The surface this nanobody covers is a patchwork of helices, loops and strands, with acidic side chains scattered among small nonpolar ones. It belongs to a NifU N-terminal domain-containing protein of the NIF iron-sulfur cluster assembly system, from Candidatus Paceibacterota.

Target sequence: MPEDLYQEQIIEAASNPANMGELSEFDVATREVSNSCGDAFSVQIKLSKDRAVAEDIKWQGNGCAIGMAAMSLVSSACVEQPVSLILKWGEKEMLENLGLDHISPSRSKCMMLGLRTIQSCLKKL

Starting nanobody: QVQLVESGGALVQPGGSLRLSCAASGFRFSLYAMRWYRQAPGKEREWVAGMSGFKGYASYEDSVKGRFTISRDDARNTVYLQMNSLKPEDTAVYYCNVDRGGNYWGQGTQVTVSS

Here is the predicted structure of the unmutated complex.
Amino acid sequence: MPEDLYQEQIIEAASNPANMGELSEFDVATREVSNSCGDAFSVQIKLSKDRAVAEDIKWQGNGCAIGMAAMSLVSSACVEQPVSLILKWGEKEMLENLGLDHISPSRSKCMMLGLRTIQSCLKKL
Amino acid sequence: QVQLVESGGALVQPGGSLRLSCAASGFRFSLYAMRWYRQAPGKEREWVAGMSGFKGYASYEDSVKGRFTISRDDARNTVYLQMNSLKPEDTAVYYCNVDRGGNYWGQGTQVTVSS
Repeated sequence: MPEDLYQEQIIEAASNPANMGELSEFDVATREVSNSCGDAFSVQIKLSKDRAVAEDIKWQGNGCAIGMAAMSLVSSACVEQPVSLILKWGEKEMLENLGLDHISPSRSKCMMLGLRTIQSCLKKL
Repeated sequence: QVQLVESGGALVQPGGSLRLSCAASGFRFSLYAMRWYRQAPGKEREWVAGMSGFKGYASYEDSVKGRFTISRDDARNTVYLQMNSLKPEDTAVYYCNVDRGGNYWGQGTQVTVSS
């Protein structure tokens, strides 16, 4: 059970994160959002002209391996996707993306922070 | 060492079809979104299509919607771009891309649509 959280996929994504950094131009951003796991992320999003598509996303922050991997994978999944689709994603989508069948409630908070940070940012529209 | 190798570019007539491939190596392919870009002479590189590793959601630039289809084969570490109903304005070098601790690009493959 603990070994599932250290799967090669999670280590890879946490060590080589997608979309980490800053945008020179963006339409919406969050300040740091944190959780009880000690993870903390901030996000910047550039939108299409009609605001229907998340054209680009950058994030900064730190966290546990699950939190970092989840942030990396979800940021990669969001780029060039409809805002309406991203807002519908939940725990099922994150579990599938990480290759996990289940997760403890405390680990789920770490897994979900990245997605919720992106969704919170998009709701500022 | 991350490598992306595009292939399949050719000279075709308007209305024709091509399938581009991008073979990836040196990373956990399935974890990352894969993207196609293109660059025509005298223009900036522009995004064409992307496919997430997150349940394979695909997205397309407006001018190629309905004509191009991105797909991926995680077992072969390969992303494809099926291009149908090709037009002269599709002429460009096509590049495969991944953002994995930074952006990586392939060498590109030339697509030329001309009579």

Numbering runs sequentially along each chain and follows no antibody scheme. All structures and effects on binding are computational predictions, not measurements.

At the outset, the binder's first recognition loop, CDR1, lies against the target helices bearing Glu12 and Leu73. CDR2 covers the region around target Ala77 and Glu80, while CDR3 meets the target loop from Asn16 to Asn19. Each mutant is compared with the parent sequence, meaning the best design so far.

With alanine 58 changed to threonine and aspartate 99 to asparagine, the binder is predicted to be weaker than its parent. Binder position 58 only grazes target Gln81 in either form. In CDR3, Asn99 keeps the hydrogen bond to the target's Asn19 backbone but, being neutral, loses the salt bridge to target Lys58. That loss is the likelier cause, though neither replacement is tested alone. Both are dropped.

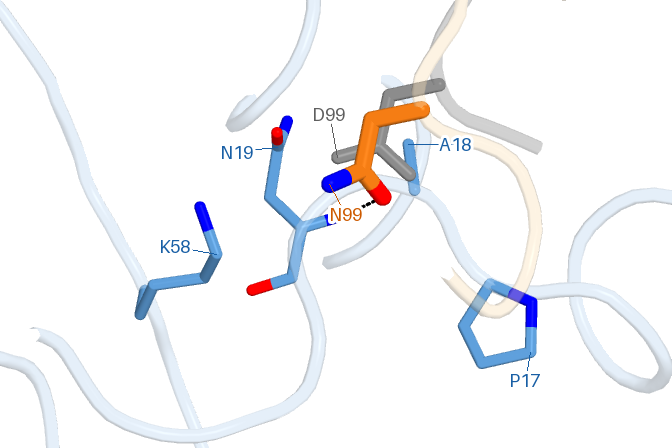
Aspartate 99 to asparagine beside target Asn19 and Lys58, with the old side chain gray, the new one orange and target residues blue. In every panel, a dashed line is a polar contact in that particular model; the text goes by what most predictions agree on, which may be fewer bonds.

The phenylalanine 54 to histidine mutant and its parent are expected to bind about equally. This CDR2 phenylalanine rests on target Ala77 and Asn97, whereas the smaller, more polar histidine retains only Ala77. A flat aromatic ring may be an adequate substitute, but it brings no advantage, and phenylalanine stays.

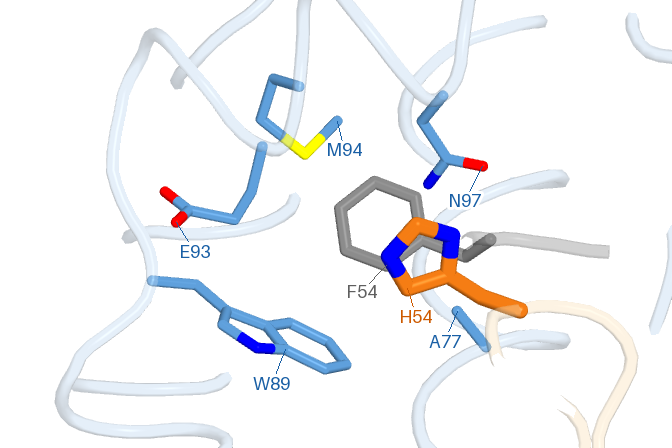
Phenylalanine 54 to histidine, with target Ala77, Trp89 and Asn97.

As for serine 59 to aspartate, the binder ends up binding better in the model. The CDR2 serine lies against target Glu80, and aspartate extends this contact to target Val53. Elsewhere, binder Gly53 gains a backbone hydrogen bond with target Ser76, and binder Phe54 reaches target Glu96. Charge does not explain the gain, since the new carboxylate sits near the target's like-charged Glu55 and Glu80; better seating of the loop may outweigh the repulsion. This mutant becomes the parent sequence.

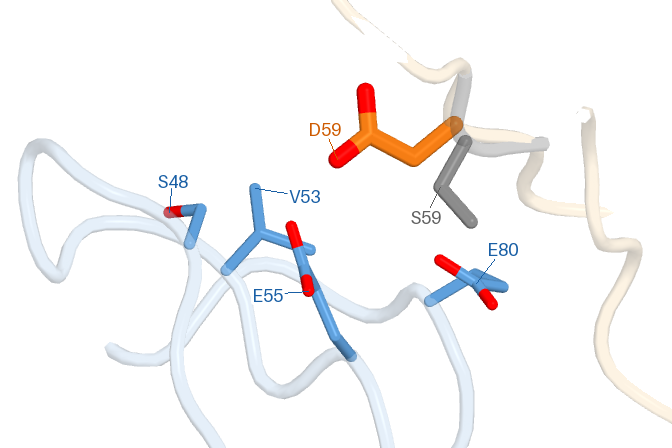
Serine 59 to aspartate near target Val53, Glu55 and Glu80, with the old binder laid onto the new pose.

Replacing arginine 35 with isoleucine and phenylalanine 54 with tryptophan greatly weakens predicted binding, and no reliable complex emerges. In the parent, binder Arg35 of CDR1 forms a salt bridge with target Asp56 and leans on target Val79. Isoleucine cannot supply that charge, and tryptophan may be too large for the site at target Ala77, Glu96 and Asn97. Either could be responsible, and neither is kept.

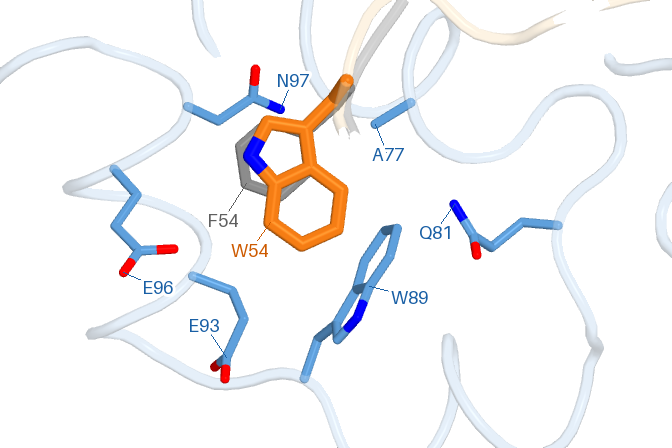
Phenylalanine 54 to tryptophan near target Ala77, Glu96 and Asn97, with the mutant laid onto the parent's pose.

If serine 52 becomes lysine and glycine 101 becomes arginine, the computed verdict is severe impairment. Binder Ser52 normally sits against target Ala77, and binder Gly101 makes a backbone hydrogen bond with target Pro17. Long, charged side chains may be hard to accommodate at such close approaches, but the mutant has no dependable pose in which to check this. The parent stands.

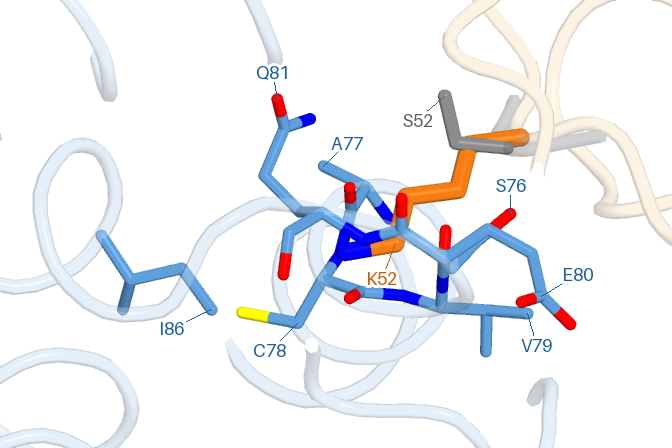
Serine 52 to lysine near target Ser76, Ala77 and Glu80, with the mutant laid onto the parent's pose.

A binder with tyrosine 32 changed to lysine is predicted to be far weaker than the parent. The CDR1 tyrosine lies against target Glu12 and Ala18 and hydrogen-bonds to Glu12 and the Asn16 backbone. Lysine could in principle pair with the glutamate, yet its placement on the target is uncertain. The broad, rigid ring appears to matter more than an opposite charge, and it is retained.

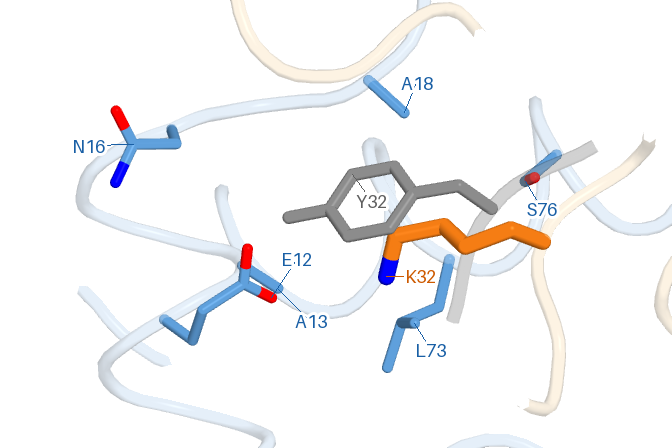
Tyrosine 32 to lysine, with target Glu12, Asn16 and Ala18.

The mutant combining phenylalanine 54 to isoleucine with aspartate 59 to phenylalanine is expected to bind more weakly than its parent. Binder Ile54 touches target Leu73 instead of Ala77, Glu96 and Asn97. Binder Phe59 removes the charge repulsion but sets a nonpolar ring against target Glu55 and Glu80, and nearby Tyr57 loses its contact with target Leu85. Both replacements plausibly fit less well, and both are discarded.

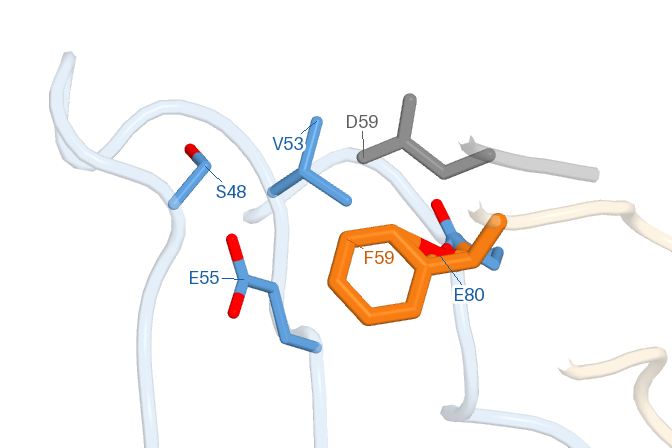
Aspartate 59 to phenylalanine, with target Val53, Glu55 and Glu80.

As for glycine 101 to serine, modelled binding ends up about as good as before. The hydrogen bond from this CDR3 position to target Pro17 survives, consistent with its using only backbone atoms. Packing against target Val53 and Val79 lapses elsewhere at little apparent cost. A small side chain seems tolerable, but glycine stays.

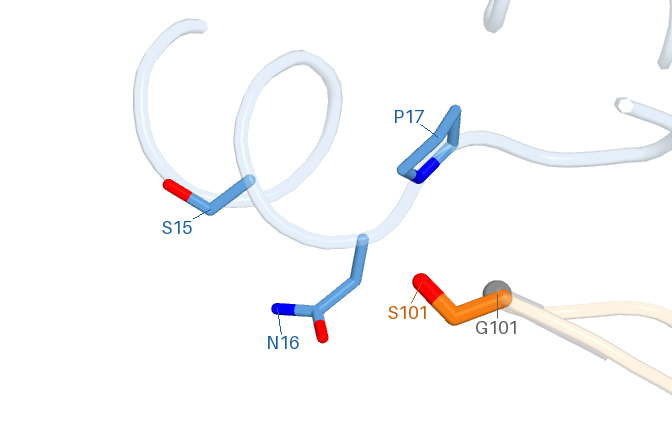
Glycine 101 to serine, with target Ser15, Asn16 and Pro17.

Together, arginine 28 to serine and glycine 101 to lysine sharply weaken predicted binding. In CDR1, Ser28 gives up the arginine's salt bridge to target Glu8 and hardly reaches target Glu12, while binder Leu31 loses contact with target Gln9, Glu12 and Ser76. Binder Lys101 trades the Pro17 backbone bond for hydrogen bonds to target Asn16. These and new polar contacts from binder Arg35 evidently fail to compensate. The blame cannot be divided, and the parent is unchanged.

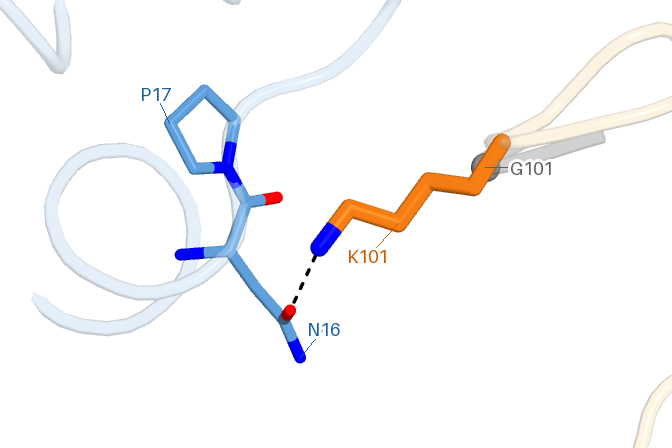
Glycine 101 to lysine beside target Asn16 and Pro17, with the old binder laid onto the new pose.

If serine 52 is replaced by threonine, the forecast is impaired binding. Either residue touches target Ala77, but in the mutant, binder Leu31 and Gly53 lose their hydrogen bonds to target Ser76, and binder Ala33 leaves target Val79. The extra methyl group probably prevents CDR2 and neighboring CDR1 from settling as closely. Serine is kept.

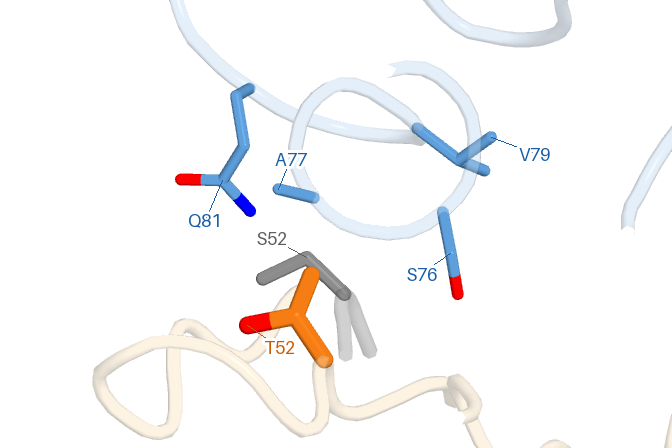
Serine 52 to threonine, with target Ser76, Ala77 and Val79.

Changing phenylalanine 27 to isoleucine and serine 52 to phenylalanine gives a much weaker predicted binder. Position 27 in CDR1 loses only a glancing contact with target Glu12. Binder Phe52 still meets target Ala77, but the nanobody shifts, pulling its Arg28 from target Glu8 and Glu12 and its Leu31 from Glu12. Crowding at position 52 would agree with the threonine result, although Ile27 may also disturb its own loop. Neither is carried forward.

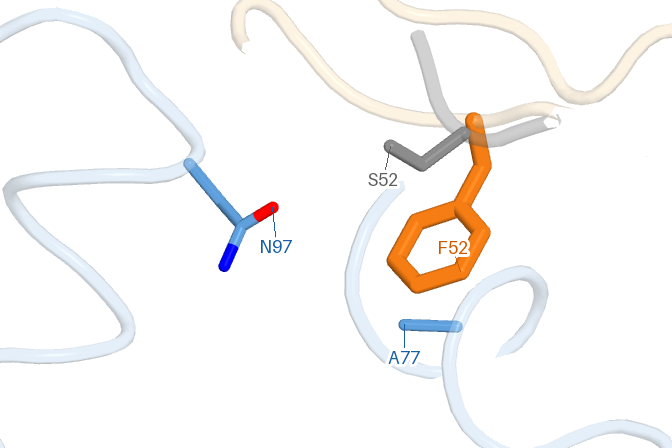
Serine 52 to phenylalanine near target Ala77 and Asn97, with the old binder laid onto the new pose.

The arginine 100 to tyrosine mutant is computed to bind more tightly than its parent. The CDR3 arginine has a salt bridge to target Glu12 and contacts target Asn16; tyrosine both hydrogen-bonds to and lies against these residues. Binder Arg28 now forms a salt bridge with Glu12, while binder Tyr32 gives up its hydrogen bond there. The ring may offer a better fit while another residue supplies the charge. This mutant becomes the parent sequence.

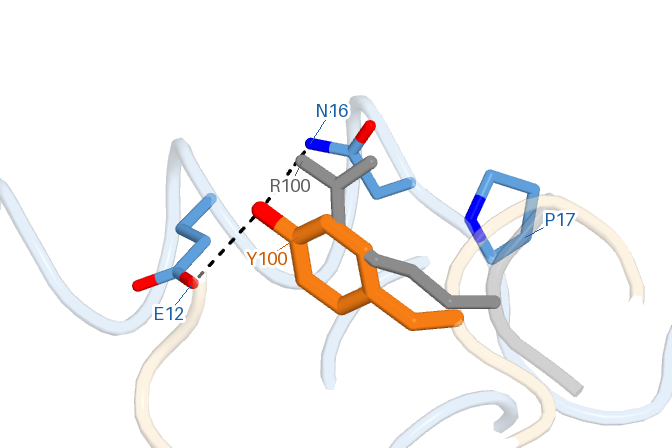
Arginine 100 to tyrosine, with target Glu12, Asn16 and Pro17.

With phenylalanine 29 changed to valine and aspartate 59 to asparagine, the binder ends up with better predicted binding. Position 29 in CDR1 has no lasting target contact in either form. Binder Asn59 sheds the negative charge beside target Glu55 and Glu80, and hydrogen-bonds to Glu80 through both its side chain and its backbone. That is the more evident explanation, although Val29 could act indirectly. Binder Arg28 loses several contacts, including its salt bridge to target Glu8. Both replacements enter the parent sequence.

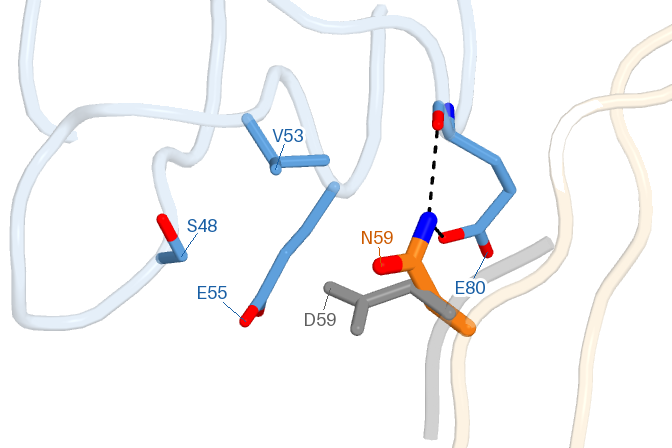
Aspartate 59 to asparagine, with target Val53, Glu55 and Glu80.

Replacing phenylalanine 54 with glutamine weakens modelled binding. In this parent, the ring rests against target Trp89, Glu96 and Asn97. Glutamine keeps only Asn97, adding a hydrogen bond to its backbone, while binder Arg35 loses its bonds to target Glu55 and Glu80. Since histidine was tolerated earlier, the loss of a flat ring seems more important than the added polarity. Phenylalanine remains.

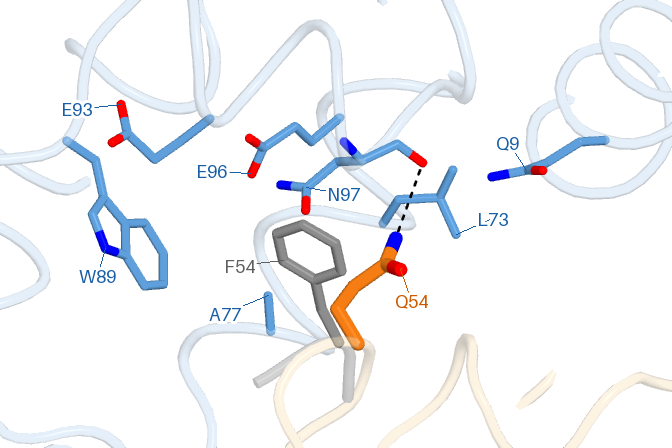
Phenylalanine 54 to glutamine, with target Trp89, Glu96 and Asn97.

If glycine 101 to arginine is introduced alone, the prediction is a large loss of binding, with no trustworthy pose. The parent's glycine now makes backbone hydrogen bonds with target Asn16 and Pro17. Taken with the serine and lysine mutants, this suggests that the close approach admits a small side chain but not a long, positive one. Glycine is retained.

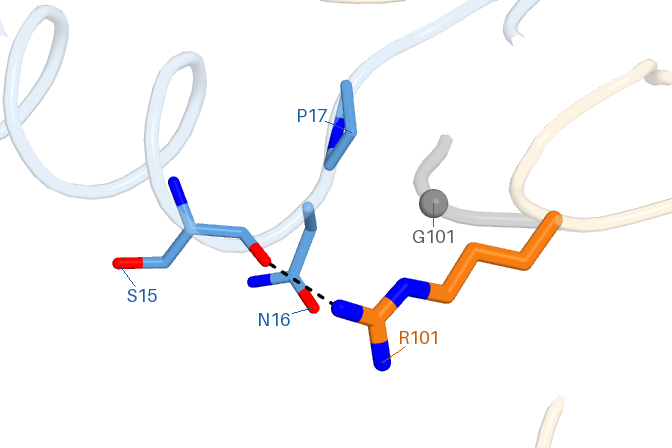
Glycine 101 to arginine, with target Ser15, Asn16 and Pro17.

The binder carrying glycine 50 to arginine and tyrosine 57 to phenylalanine is expected to be far weaker than its parent. In CDR2, Gly50 just brushes target Glu80, and Tyr57 lies across target Gln81, Pro82 and Leu85. The mutant cannot be placed with confidence. Crowding by arginine seems a likelier cause than the loss of a hydroxyl, but the effects are not separated. Both replacements are dropped.

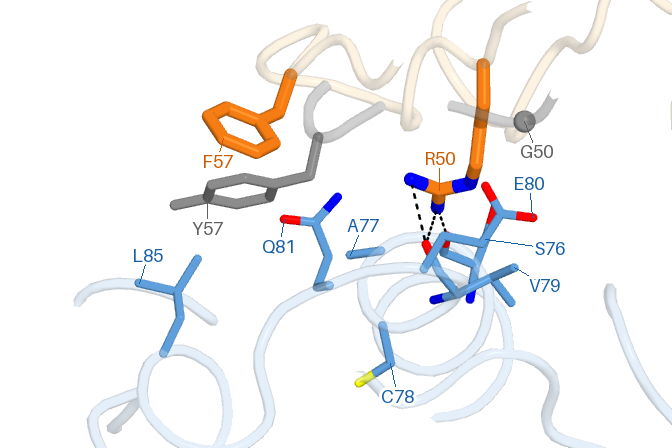
Glycine 50 to arginine and tyrosine 57 to phenylalanine, with target Glu80, Gln81 and Leu85.

The alanine 33 to arginine mutant is predicted to bind much more weakly than its parent. The CDR1 alanine sits against target Val79. Arginine instead makes a salt bridge to target Glu80 and a backbone hydrogen bond with target Ser76, but the binder shifts. Its Arg35 separates from target Glu55 and Asp56, and its Tyr32 from target Leu73. The new ion pair apparently costs more in fit than it returns, and alanine stays.

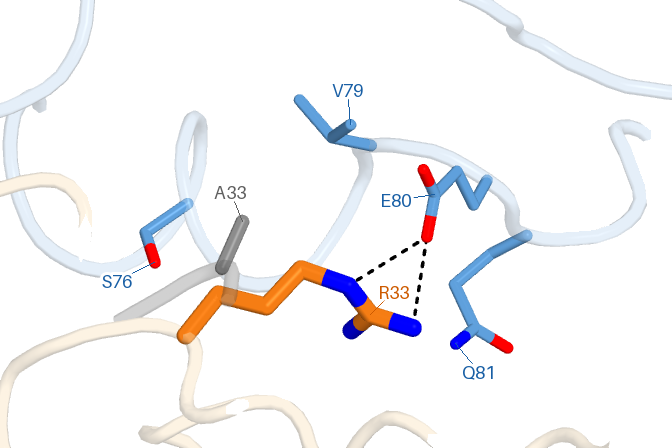
Alanine 33 to arginine, with target Ser76, Val79 and Glu80.

The best design overall carries phenylalanine 29 to valine, serine 59 to asparagine (by way of aspartate) and arginine 100 to tyrosine. It is predicted to bind far better than the starting nanobody, with a confidently modelled interface.

Final nanobody: QVQLVESGGALVQPGGSLRLSCAASGFRVSLYAMRWYRQAPGKEREWVAGMSGFKGYANYEDSVKGRFTISRDDARNTVYLQMNSLKPEDTAVYYCNVDYGGNYWGQGTQVTVSS

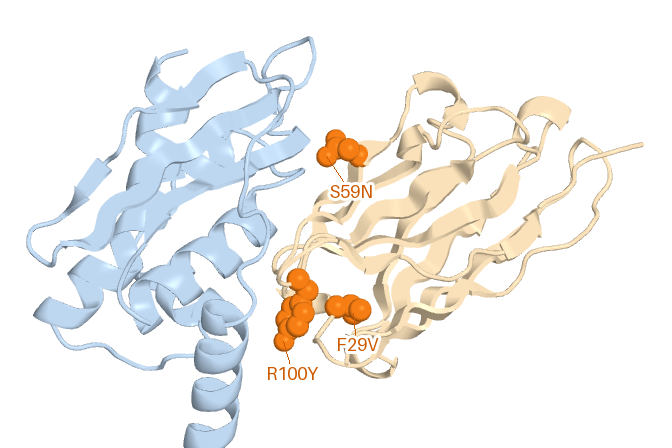
The final complex, with the target pale blue, the binder pale orange and the side chains that differ from the start as orange spheres.

On this target, the predictions favor aromatic rings at binder position 32, against target Ala18 and Leu73; at 54, against target Trp89, Glu96 and Asn97; and at 100, against target Asn16. Binder Leu31 and Tyr57 add packing, though their individual contributions are untested. Asparagine at binder position 59 appears well suited to hydrogen bonding with target Glu80. The charges that seem worth keeping, judged only from double mutants, are binder Arg35, facing target Asp56 and Glu80, and binder Asp99, facing target Lys58.

The predictions also favor small residues where the chains draw close: alanine at binder position 33, serine at 52, glycine or serine at 101, and probably glycine at 50. They disfavor bulk at those positions, the loss of the ring at 32 or 54, and lysine or arginine added simply because a target carboxylate is nearby.